A binder for this site on a baseplate protein J-like domain-containing protein from Mesorhizobium had a mixed chemical problem to solve. The largely helical surface carried aromatic and aliphatic side chains, which favor burial, right beside acidic ones, which are costly to bury without a partner. Covering the first kind meant somehow accommodating the second.

The target sequence: MKTHFMLEVRGFNAGETDIRDRLARDPILAADPQLAYVYEAVYEAVYDNPDGLKYCAVLCIGHADRVPAGSEDNRRAEEEKAAQERADNARSWILEMVNDLAYSAGYSPQQDWPNVERAVAYQVGVGAASLATPPGTLSAGLKNRRVEIVIAGVNVDVIDTYDDQKFVLGV

The starting binder, a 117-residue nanobody: EVQLVESGGGLVQTGGSLRLSCTASGSISRFALMGWYRQVPGTQYELVAGITTLGRTHYEDSVKGRFTISRDNAKNTLYLQMNSLKPEDTGMYYCAGQNYVTIKRSWGQGTQVTVSS

Predicted structure:
């Protein structure tokens, strides 16, 4: 069965692009069980997959707030860069989970392991094209600077459990 | 850094039981995977039993059906119930939790389990 859920992490400061840094400075957020559902999906696909029938795909979508000053070309370039970096860093974080879980199962990260192929991650930055709220305040910036993580899967129990749900964390 | 402290190890005869406990100095909700590891002679720790935040469990084949892992997030404690113990279960058992932000494990100091014939 193919299903998906979404996790959105908000509250990046201006210039902050690494979700790991965002999480590290907020210990309450970093301990939120909804954040762990991403890891659980990767765990099922990579580690707890004895018949190889589980599969998950993770799409990391990076967002920026509207940049308020400068030429339009410069503002758009800055927005696109920040959003893309957020997406790239989120994918890097997912790939660290995949590599560690493959190692915990006794596999080398440099080997072509069947279960390591059961979780794939992609990224896209969308600049400020899809704001969570109208821009212009510090509060709006914290909501707009965010990462969305879409986790889709086949036969992955945590994904089936939270199918069609979106969890918004951070602000 | 959350500290993990194991207890409950000891000497027991073949067929006996032990219950290991691992108490954390802070919330274990930050650990997406917690587990009990046994050091394999030579170089590596082997995951004997693991449990995720949602309660999904994993067991090494040699202990399946005899060991039961559980976690109590309210008490920040991880347990391993070890039944029908065998001499080959002898070893140093470590509690560990994997932080899903850093993807690094926090390790306890270990507790010795010795199963006599």
């Amino acid at each position: 069965m193919k299903t998906h859920f979404m996790l959105e992490v908000r509250g990046f400061n201006a210039g902050e692009t690494d979700i790991r840094d965002r999480l590290a400075r907020d210990p309450i957020l970093a301990a939120d069980p909804q954040l762990a559902y991403v890891y659980e999906a990767v765990y099922e696909a990579v580690y707890d997959n004895p018949d190889g029938l589980k599969y998950c795909a993770v799409l990391c979508i990076g967002h920026a707030d509207r940049v308020p000053a400068g030429s339009e070309d410069n503002r758009r370039a800055e927005e696109e860069k920040a959003a893309q970096e957020r997406a790239d860093n989120a994918r890097s974080w997912i790939l660290e989970m995949v590599n560690d879980l493959a190692y915990s199962a006794g596999y080398s990260p440099q080997q072509d392991w069947p279960n390591v192929e059961r979780a794939v991650a992609y990224q896209v930055g969308v600049g400020a094209a899809s704001l969570a709220t109208p821009p212009g305040t510090l509060s709006a910036g914290l909501k707009n600077r965010r990462v969305e993580i879409v986790i889709a899967g086949v036969n992955v129990d945590v994904i089936d459990t939270y199918d069609d749900q979106k969890f918004v964390l951070g602000v | 850094e959350v500290q993990l402290v194991e207890s409950g190890g000891g000497l027991v005869q073949t067929g006996g039981s032990l219950r290991l406990s691992c108490t954390a100095s802070g919330s274990i909700s930050r650990f997406a995977l917690m587990g009990w590891y046994r050091q394999v002679p030579g170089t590596q720790y082997e995951l004997v039993a693991g449990i995720t935040t949602l309660g999904r469990t994993h067991y090494e084949d040699s202990v399946k059906g005899r060991f039961t892992i559980s976690r109590d997030n309210a008490k920040n404690t991880l347990y391993l119930q070890m039944n029908s113990l065998k001499p080959e279960d002898t070893g140093m058992y470590y509690c560990a939790g994997q932080n899903y932000v850093t993807i690094k494990r926090s390790w306890g100091q270990g507790t010795q389990v010795t199963v006599s014939s």

Residues are numbered sequentially along each chain, without an antibody numbering scheme. Every structure and binding outcome here was predicted by computation, and none was measured. Each candidate was built from and compared with the parent, the best design up to that point.

## Thr53 to Val and Arg56 to Phe

The first candidate changed two CDR2 residues, Thr53 to Val and Arg56 to Phe. Thr53 had made a backbone hydrogen bond to the target's Glu40, while Arg56 had lain against Tyr43 and formed salt bridges with Glu44, Asp48 and Asp157. The result was a predicted loss. Val53 touched the target's Ala36 and Phe56 met Glu40 and Asp157, but the salt bridges were gone. An uncharged ring probably suited those carboxylates poorly, though either mutation could have contributed.

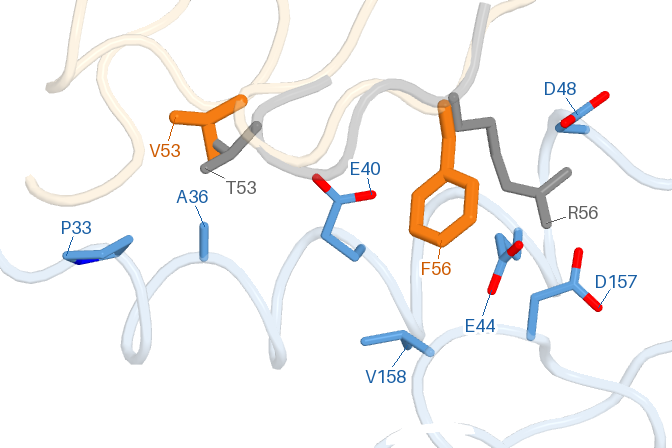
Arg56 to Phe and Thr53 to Val near the target's Ala36, Glu40, Glu44, Asp48 and Asp157, with old side chains gray, new ones orange and target residues blue. Only one of the repeated predictions is pictured each time, with dashes for its possible hydrogen bonds; the description keeps to bonds found in a majority of the models.

## Arg56 to Glu

Mutating Arg56 to Glu reversed the charge of a binder residue that sat among the target's Glu44, Asp48 and Asp157, but also near its positive Lys54. A large predicted loss followed, and the complex could not be modelled with confidence. Repulsion from the acids likely outweighed any attraction to the lysine.

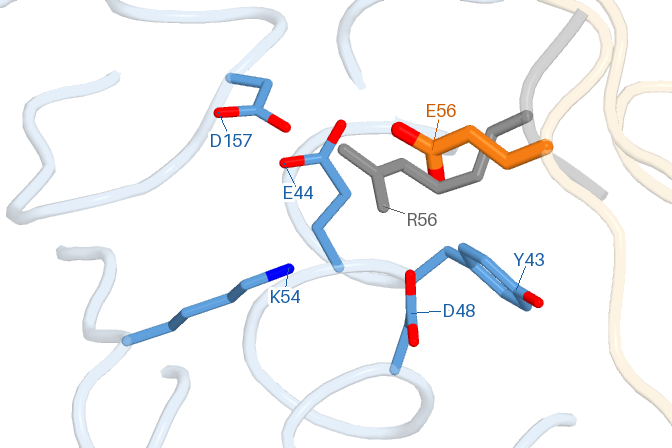
Arg56 to Glu beside the target's Glu44, Asp48, Lys54 and Asp157.

## Leu33 to Asp

In CDR1, the binder's Leu33 had rested against the target's Tyr39 and Tyr43. Changing Leu33 to Asp gave a predicted loss. The aspartate touched Tyr39 and hydrogen-bonded to it but no longer reached Tyr43, and CDR2's backbone hydrogen bonds to Glu40 disappeared, although Arg56 gained a salt bridge there. The new polar contacts apparently did not repay the loss of a hydrophobic side chain against both rings.

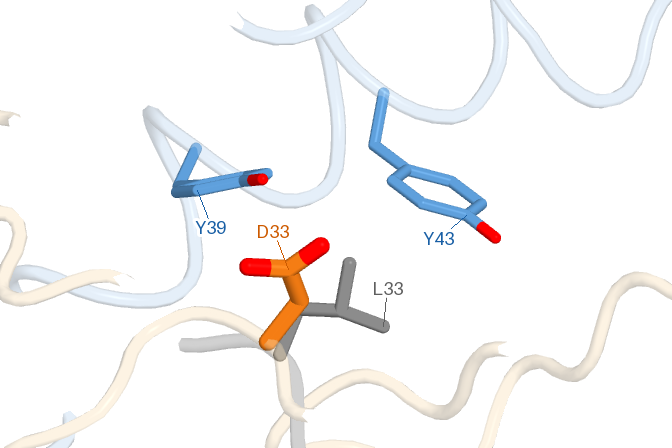
Leu33 to Asp with the target's Tyr39 and Tyr43.

## Thr52 to Ile and Thr53 to Asp

This candidate paired Thr52 to Ile with Thr53 to Asp. Both binder threonines had hydrogen-bonded to the target's Glu40, Thr53 through its backbone, and Thr52 had also touched Tyr43. The predicted loss was large, with no reliable placement of the nanobody. Removing a hydroxyl and adding a negative charge near Glu40 could each have hurt, and the pair did not separate them.

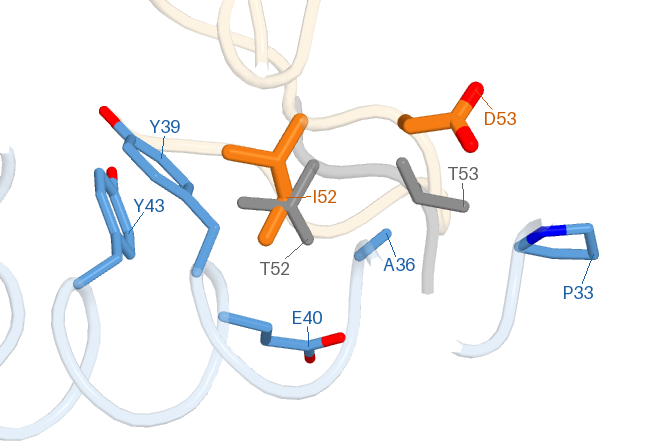
Thr52 to Ile and Thr53 to Asp near the target's Ala36, Glu40 and Tyr43.

## Arg56 to Val

Arg56 to Val put a short, neutral side chain in place of the one that had bridged to the target's Glu44, Asp48 and Asp157. This brought a large predicted loss. Valine only grazed Tyr43 and Asp48. Together with the Phe and Glu variants, it suggested that the position needed positive charge and the length to deliver it.

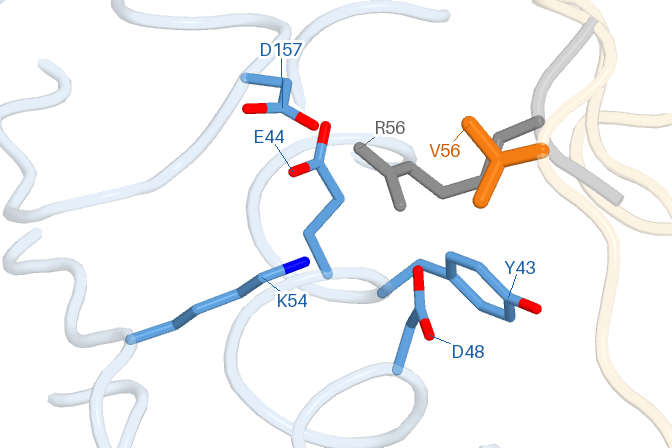
Arg56 to Val with the target's Tyr43, Glu44, Asp48 and Asp157.

## Leu54 to Ala

Leu54 in CDR2 had nestled against the target's Tyr37, Glu40 and Val158, with a backbone hydrogen bond to Glu40. Trimming Leu54 to Ala caused a large predicted loss. The backbone bond survived, but the side-chain contacts vanished and those of neighboring binder residues shifted. Leucine's nonpolar bulk seemed to matter in its own right.

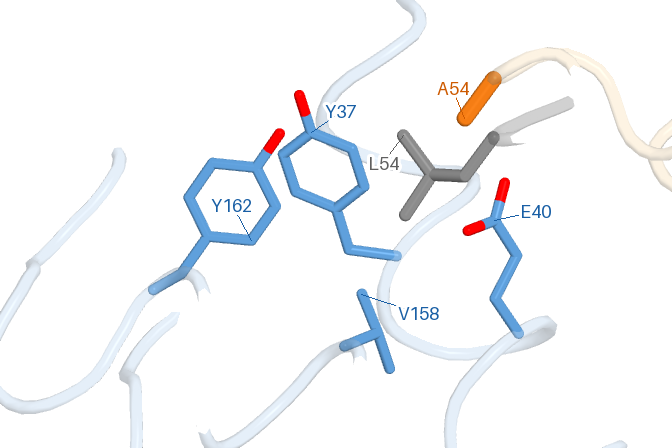
Leu54 to Ala facing the target's Tyr37, Glu40 and Val158.

## Leu33 to Tyr and Ile103 to Leu

Here Leu33 to Tyr came with Ile103 to Leu in CDR3. Leu33 had touched the target's Tyr39 and Tyr43, and Ile103 had sat against Trp93, Glu96, Met97 and Asp100. Together they produced a large predicted loss and left the binding geometry uncertain. Tyrosine may have been too big, or leucine branched in the wrong place, but neither could be singled out.

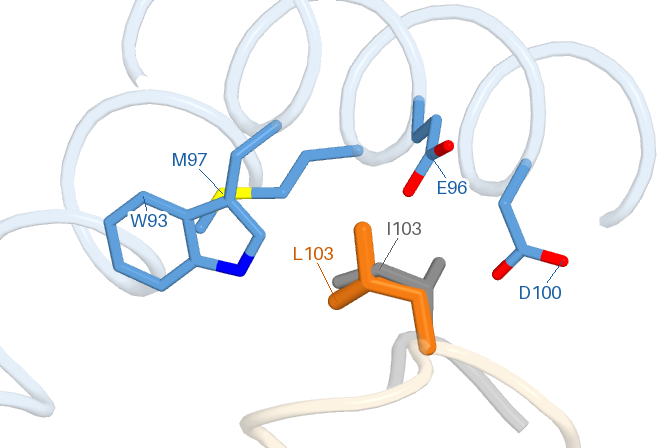
Ile103 to Leu among the target's Trp93, Glu96, Met97 and Asp100.

## Thr52 to Tyr

Thr52 to Tyr enlarged a binder residue that had fitted against the target's Glu40 and Tyr43 and hydrogen-bonded to the glutamate. The outcome was a large predicted loss, without a trustworthy model of the complex. Tyrosine has a hydroxyl too, but holds it much farther from the backbone. A need for something small and polar would fit both this and the earlier Ile variant.

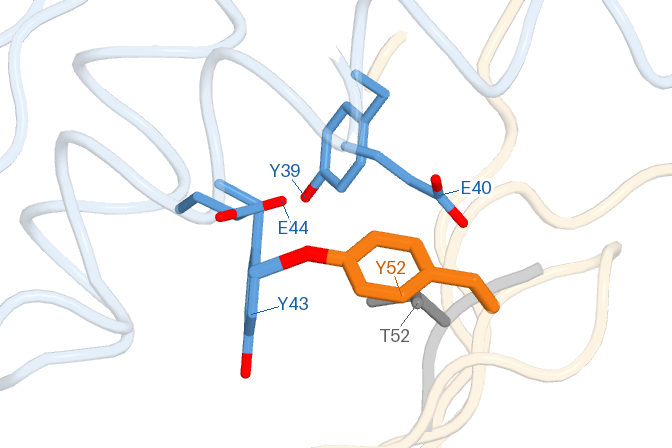
Thr52 to Tyr near the target's Tyr39, Glu40, Tyr43 and Glu44.

## Ser29 to His

At the edge of the interface, CDR1's Ser29 had only brushed the target's Ala31. Mutating Ser29 to His led to a large predicted loss, and no convincing bound arrangement emerged. So faint an original contact did not explain the result.

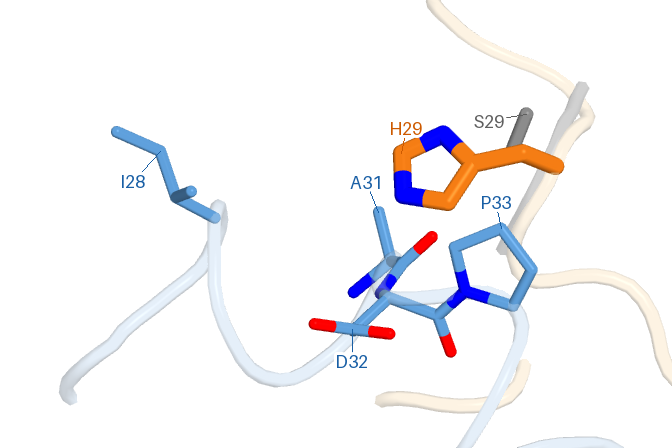
Ser29 to His, laid onto the parent's pose, near the target's Ala31, Asp32 and Pro33.

## Arg105 to Gly

Arg105 to Gly removed a CDR3 side chain that had formed a salt bridge with the target's Asp100 and a hydrogen bond with Ser104. The candidate showed a large predicted loss and could not be positioned confidently. Losing those interactions was the likely cause, though glycine may also have loosened the loop.

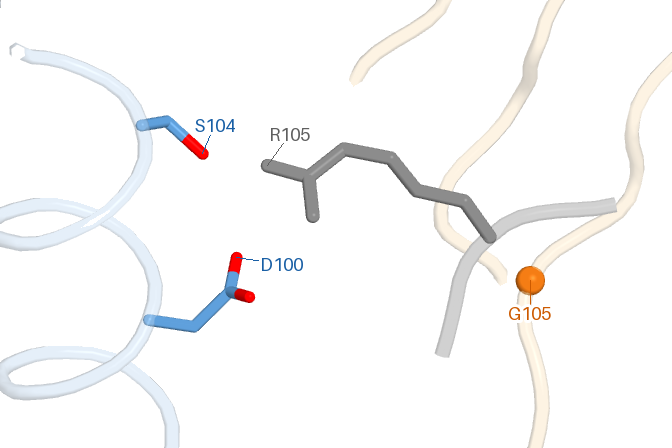
Arg105 to Gly, laid onto the parent's pose, beside the target's Asp100 and Ser104.

## Ser29 to Thr and His58 to Arg

Ser29 to Thr was combined with His58 to Arg in CDR2. Ser29 had skimmed the target's Ala31, while His58 had leaned on Tyr47 and hydrogen-bonded to it. Predicted binding was essentially unchanged, so the starting design remained the parent. Thr29 kept the faint contact, and Arg58 stayed against Tyr47, bonding to its backbone. Each replacement seemed to do roughly its predecessor's job.

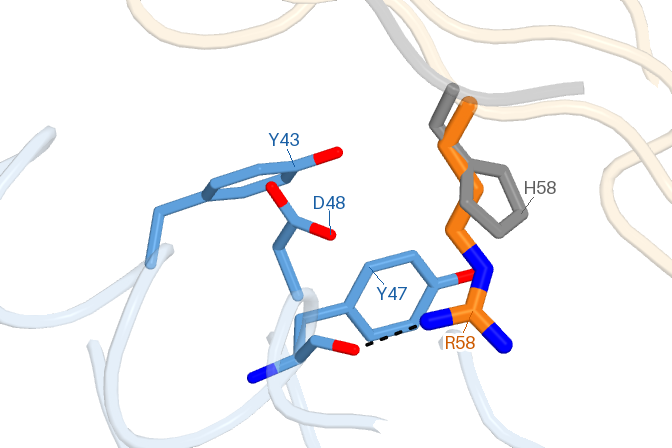
His58 to Arg near the target's Tyr43, Tyr47 and Asp48.

## Leu54 to Glu

Leu54 to Glu placed a carboxylate where the binder's leucine had met the target's Tyr37, Glu40 and Val158. It registered a large predicted loss, with no dependable binding mode. Like alanine, glutamate probably lacked enough hydrophobic surface, and it may also have been repelled by Glu40.

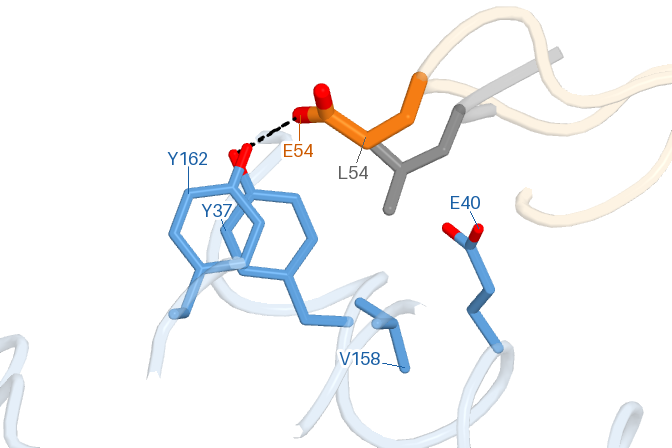
Leu54 to Glu with the target's Tyr37, Glu40 and Val158.

## Tyr100 to Arg and Arg105 to Lys

This candidate made two CDR3 mutations, Tyr100 to Arg and Arg105 to Lys. The binder's Tyr100 had contacted the target's Ala30, Leu35, Ala36 and Tyr39, with hydrogen bonds to the backbone of Ala30 and Asp32 and from its own backbone to Trp93. Arg105 had engaged Asp100 and Ser104. The pair gave a predicted gain and was carried forward as the new parent.

Arg100 gave up the Trp93 bond and much of the ring's packing, but hydrogen-bonded to the target backbone at Ala30, Ala31 and Asp32. Carbonyls exposed at the end of a helix are natural partners for arginine. Lys105 kept the salt bridge and hydrogen bond that glycine could not have supplied. The gain belonged to the pair, since neither was tested alone.

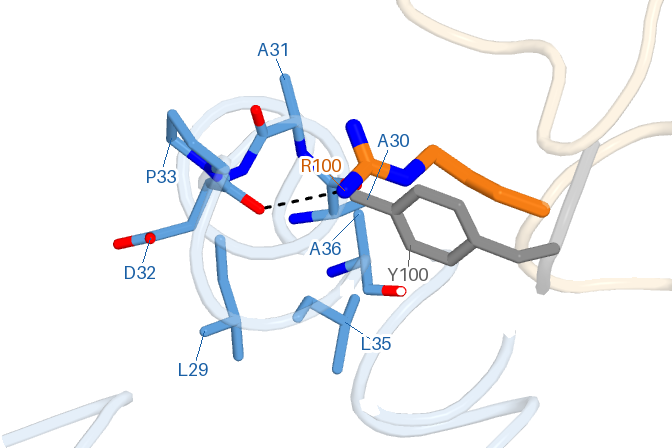
Tyr100 to Arg near the target's Ala30, Ala31, Asp32, Leu35 and Ala36.

## His58 to Asn

In the new parent, the binder's His58 touched the target's Tyr47 without hydrogen-bonding to it. His58 to Asn yielded a predicted gain and was kept. Asparagine held on to Tyr47 and added a hydrogen bond to Asp48, which its compact amide may have been better placed to make than histidine or arginine. Elsewhere, the binder's framework Tyr37 bonded to the target's Ser104 and Arg56 gained a salt bridge to Glu40, while Leu54 lost its backbone bond. Some of the benefit may therefore have been indirect.

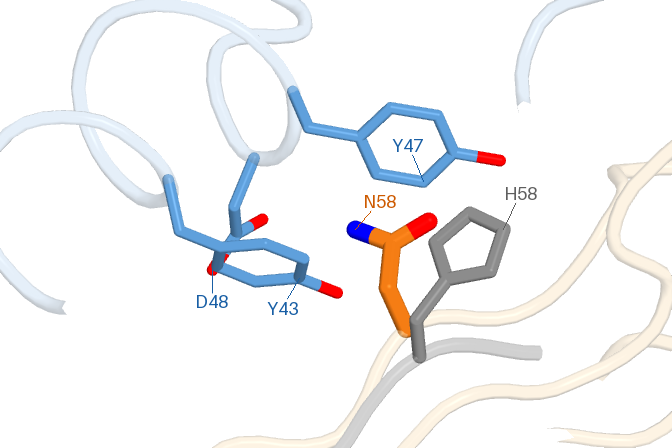
His58 to Asn beside the target's Tyr43, Tyr47 and Asp48.

## Gln98 to Thr

Gln98 to Thr shortened a CDR3 residue that had touched and hydrogen-bonded to the target's Tyr39 and Asp100. The result was a predicted gain, and the mutation was retained. Thr98 let go of Tyr39 but kept its hold on Asp100, while the binder's Lys105 and framework Trp107 came into contact with the target's Tyr103. The shorter side chain may have let this edge of the nanobody settle closer.

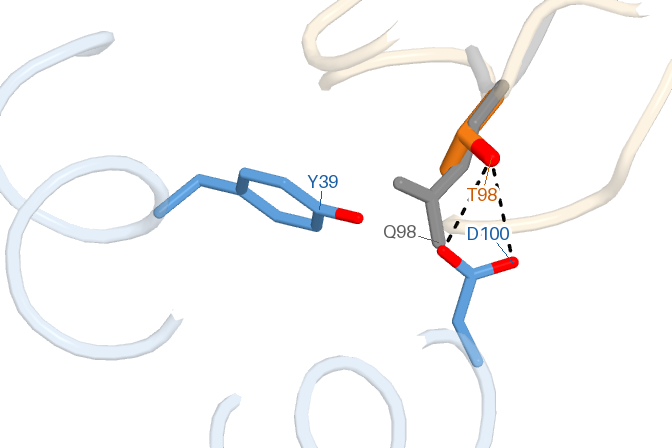
Gln98 to Thr with the target's Tyr39 and Asp100.

## What the target favors

That candidate was the best overall, carrying Tyr100 to Arg, Arg105 to Lys, His58 to Asn and Gln98 to Thr. It showed a large predicted gain over the start, with a confidently modelled interface.

Its sequence: EVQLVESGGGLVQTGGSLRLSCTASGSISRFALMGWYRQVPGTQYELVAGITTLGRTNYEDSVKGRFTISRDNAKNTLYLQMNSLKPEDTGMYYCAGTNRVTIKKSWGQGTQVTVSS

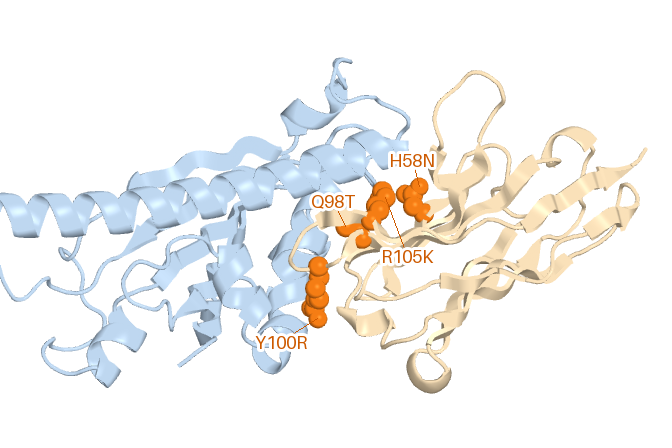
The whole final complex, with the target pale blue, the binder pale orange and side chains that differ from the start as orange spheres.

The predictions favored positive charge facing the target's acids: Arg at binder position 56 for Glu40, Glu44, Asp48 and Asp157, and Lys or Arg at 105 for Asp100. They favored compact polar residues at binder positions 52, 58 and 98, with Thr, Asn and Thr bonding to the target's Glu40, Asp48 and Asp100, respectively. Arg at binder position 100, tested only alongside Lys105, appeared to suit the target backbone from Ala30 to Asp32.

Aliphatic side chains carried much of the remaining modelled interface, with the binder's Leu33 against the target's Tyr39 and Tyr43, and Leu54 against its Tyr37. The binder's Val101 covered the target's Leu23 and Ala30, and Ile103 covered Trp93 and Met97, though neither was changed alone. The predictions argued against acidic residues at binder positions 33, 54 and 56, against stripping down the side chains at 54, 56 and 105, and against bulky rings at 29 and 52.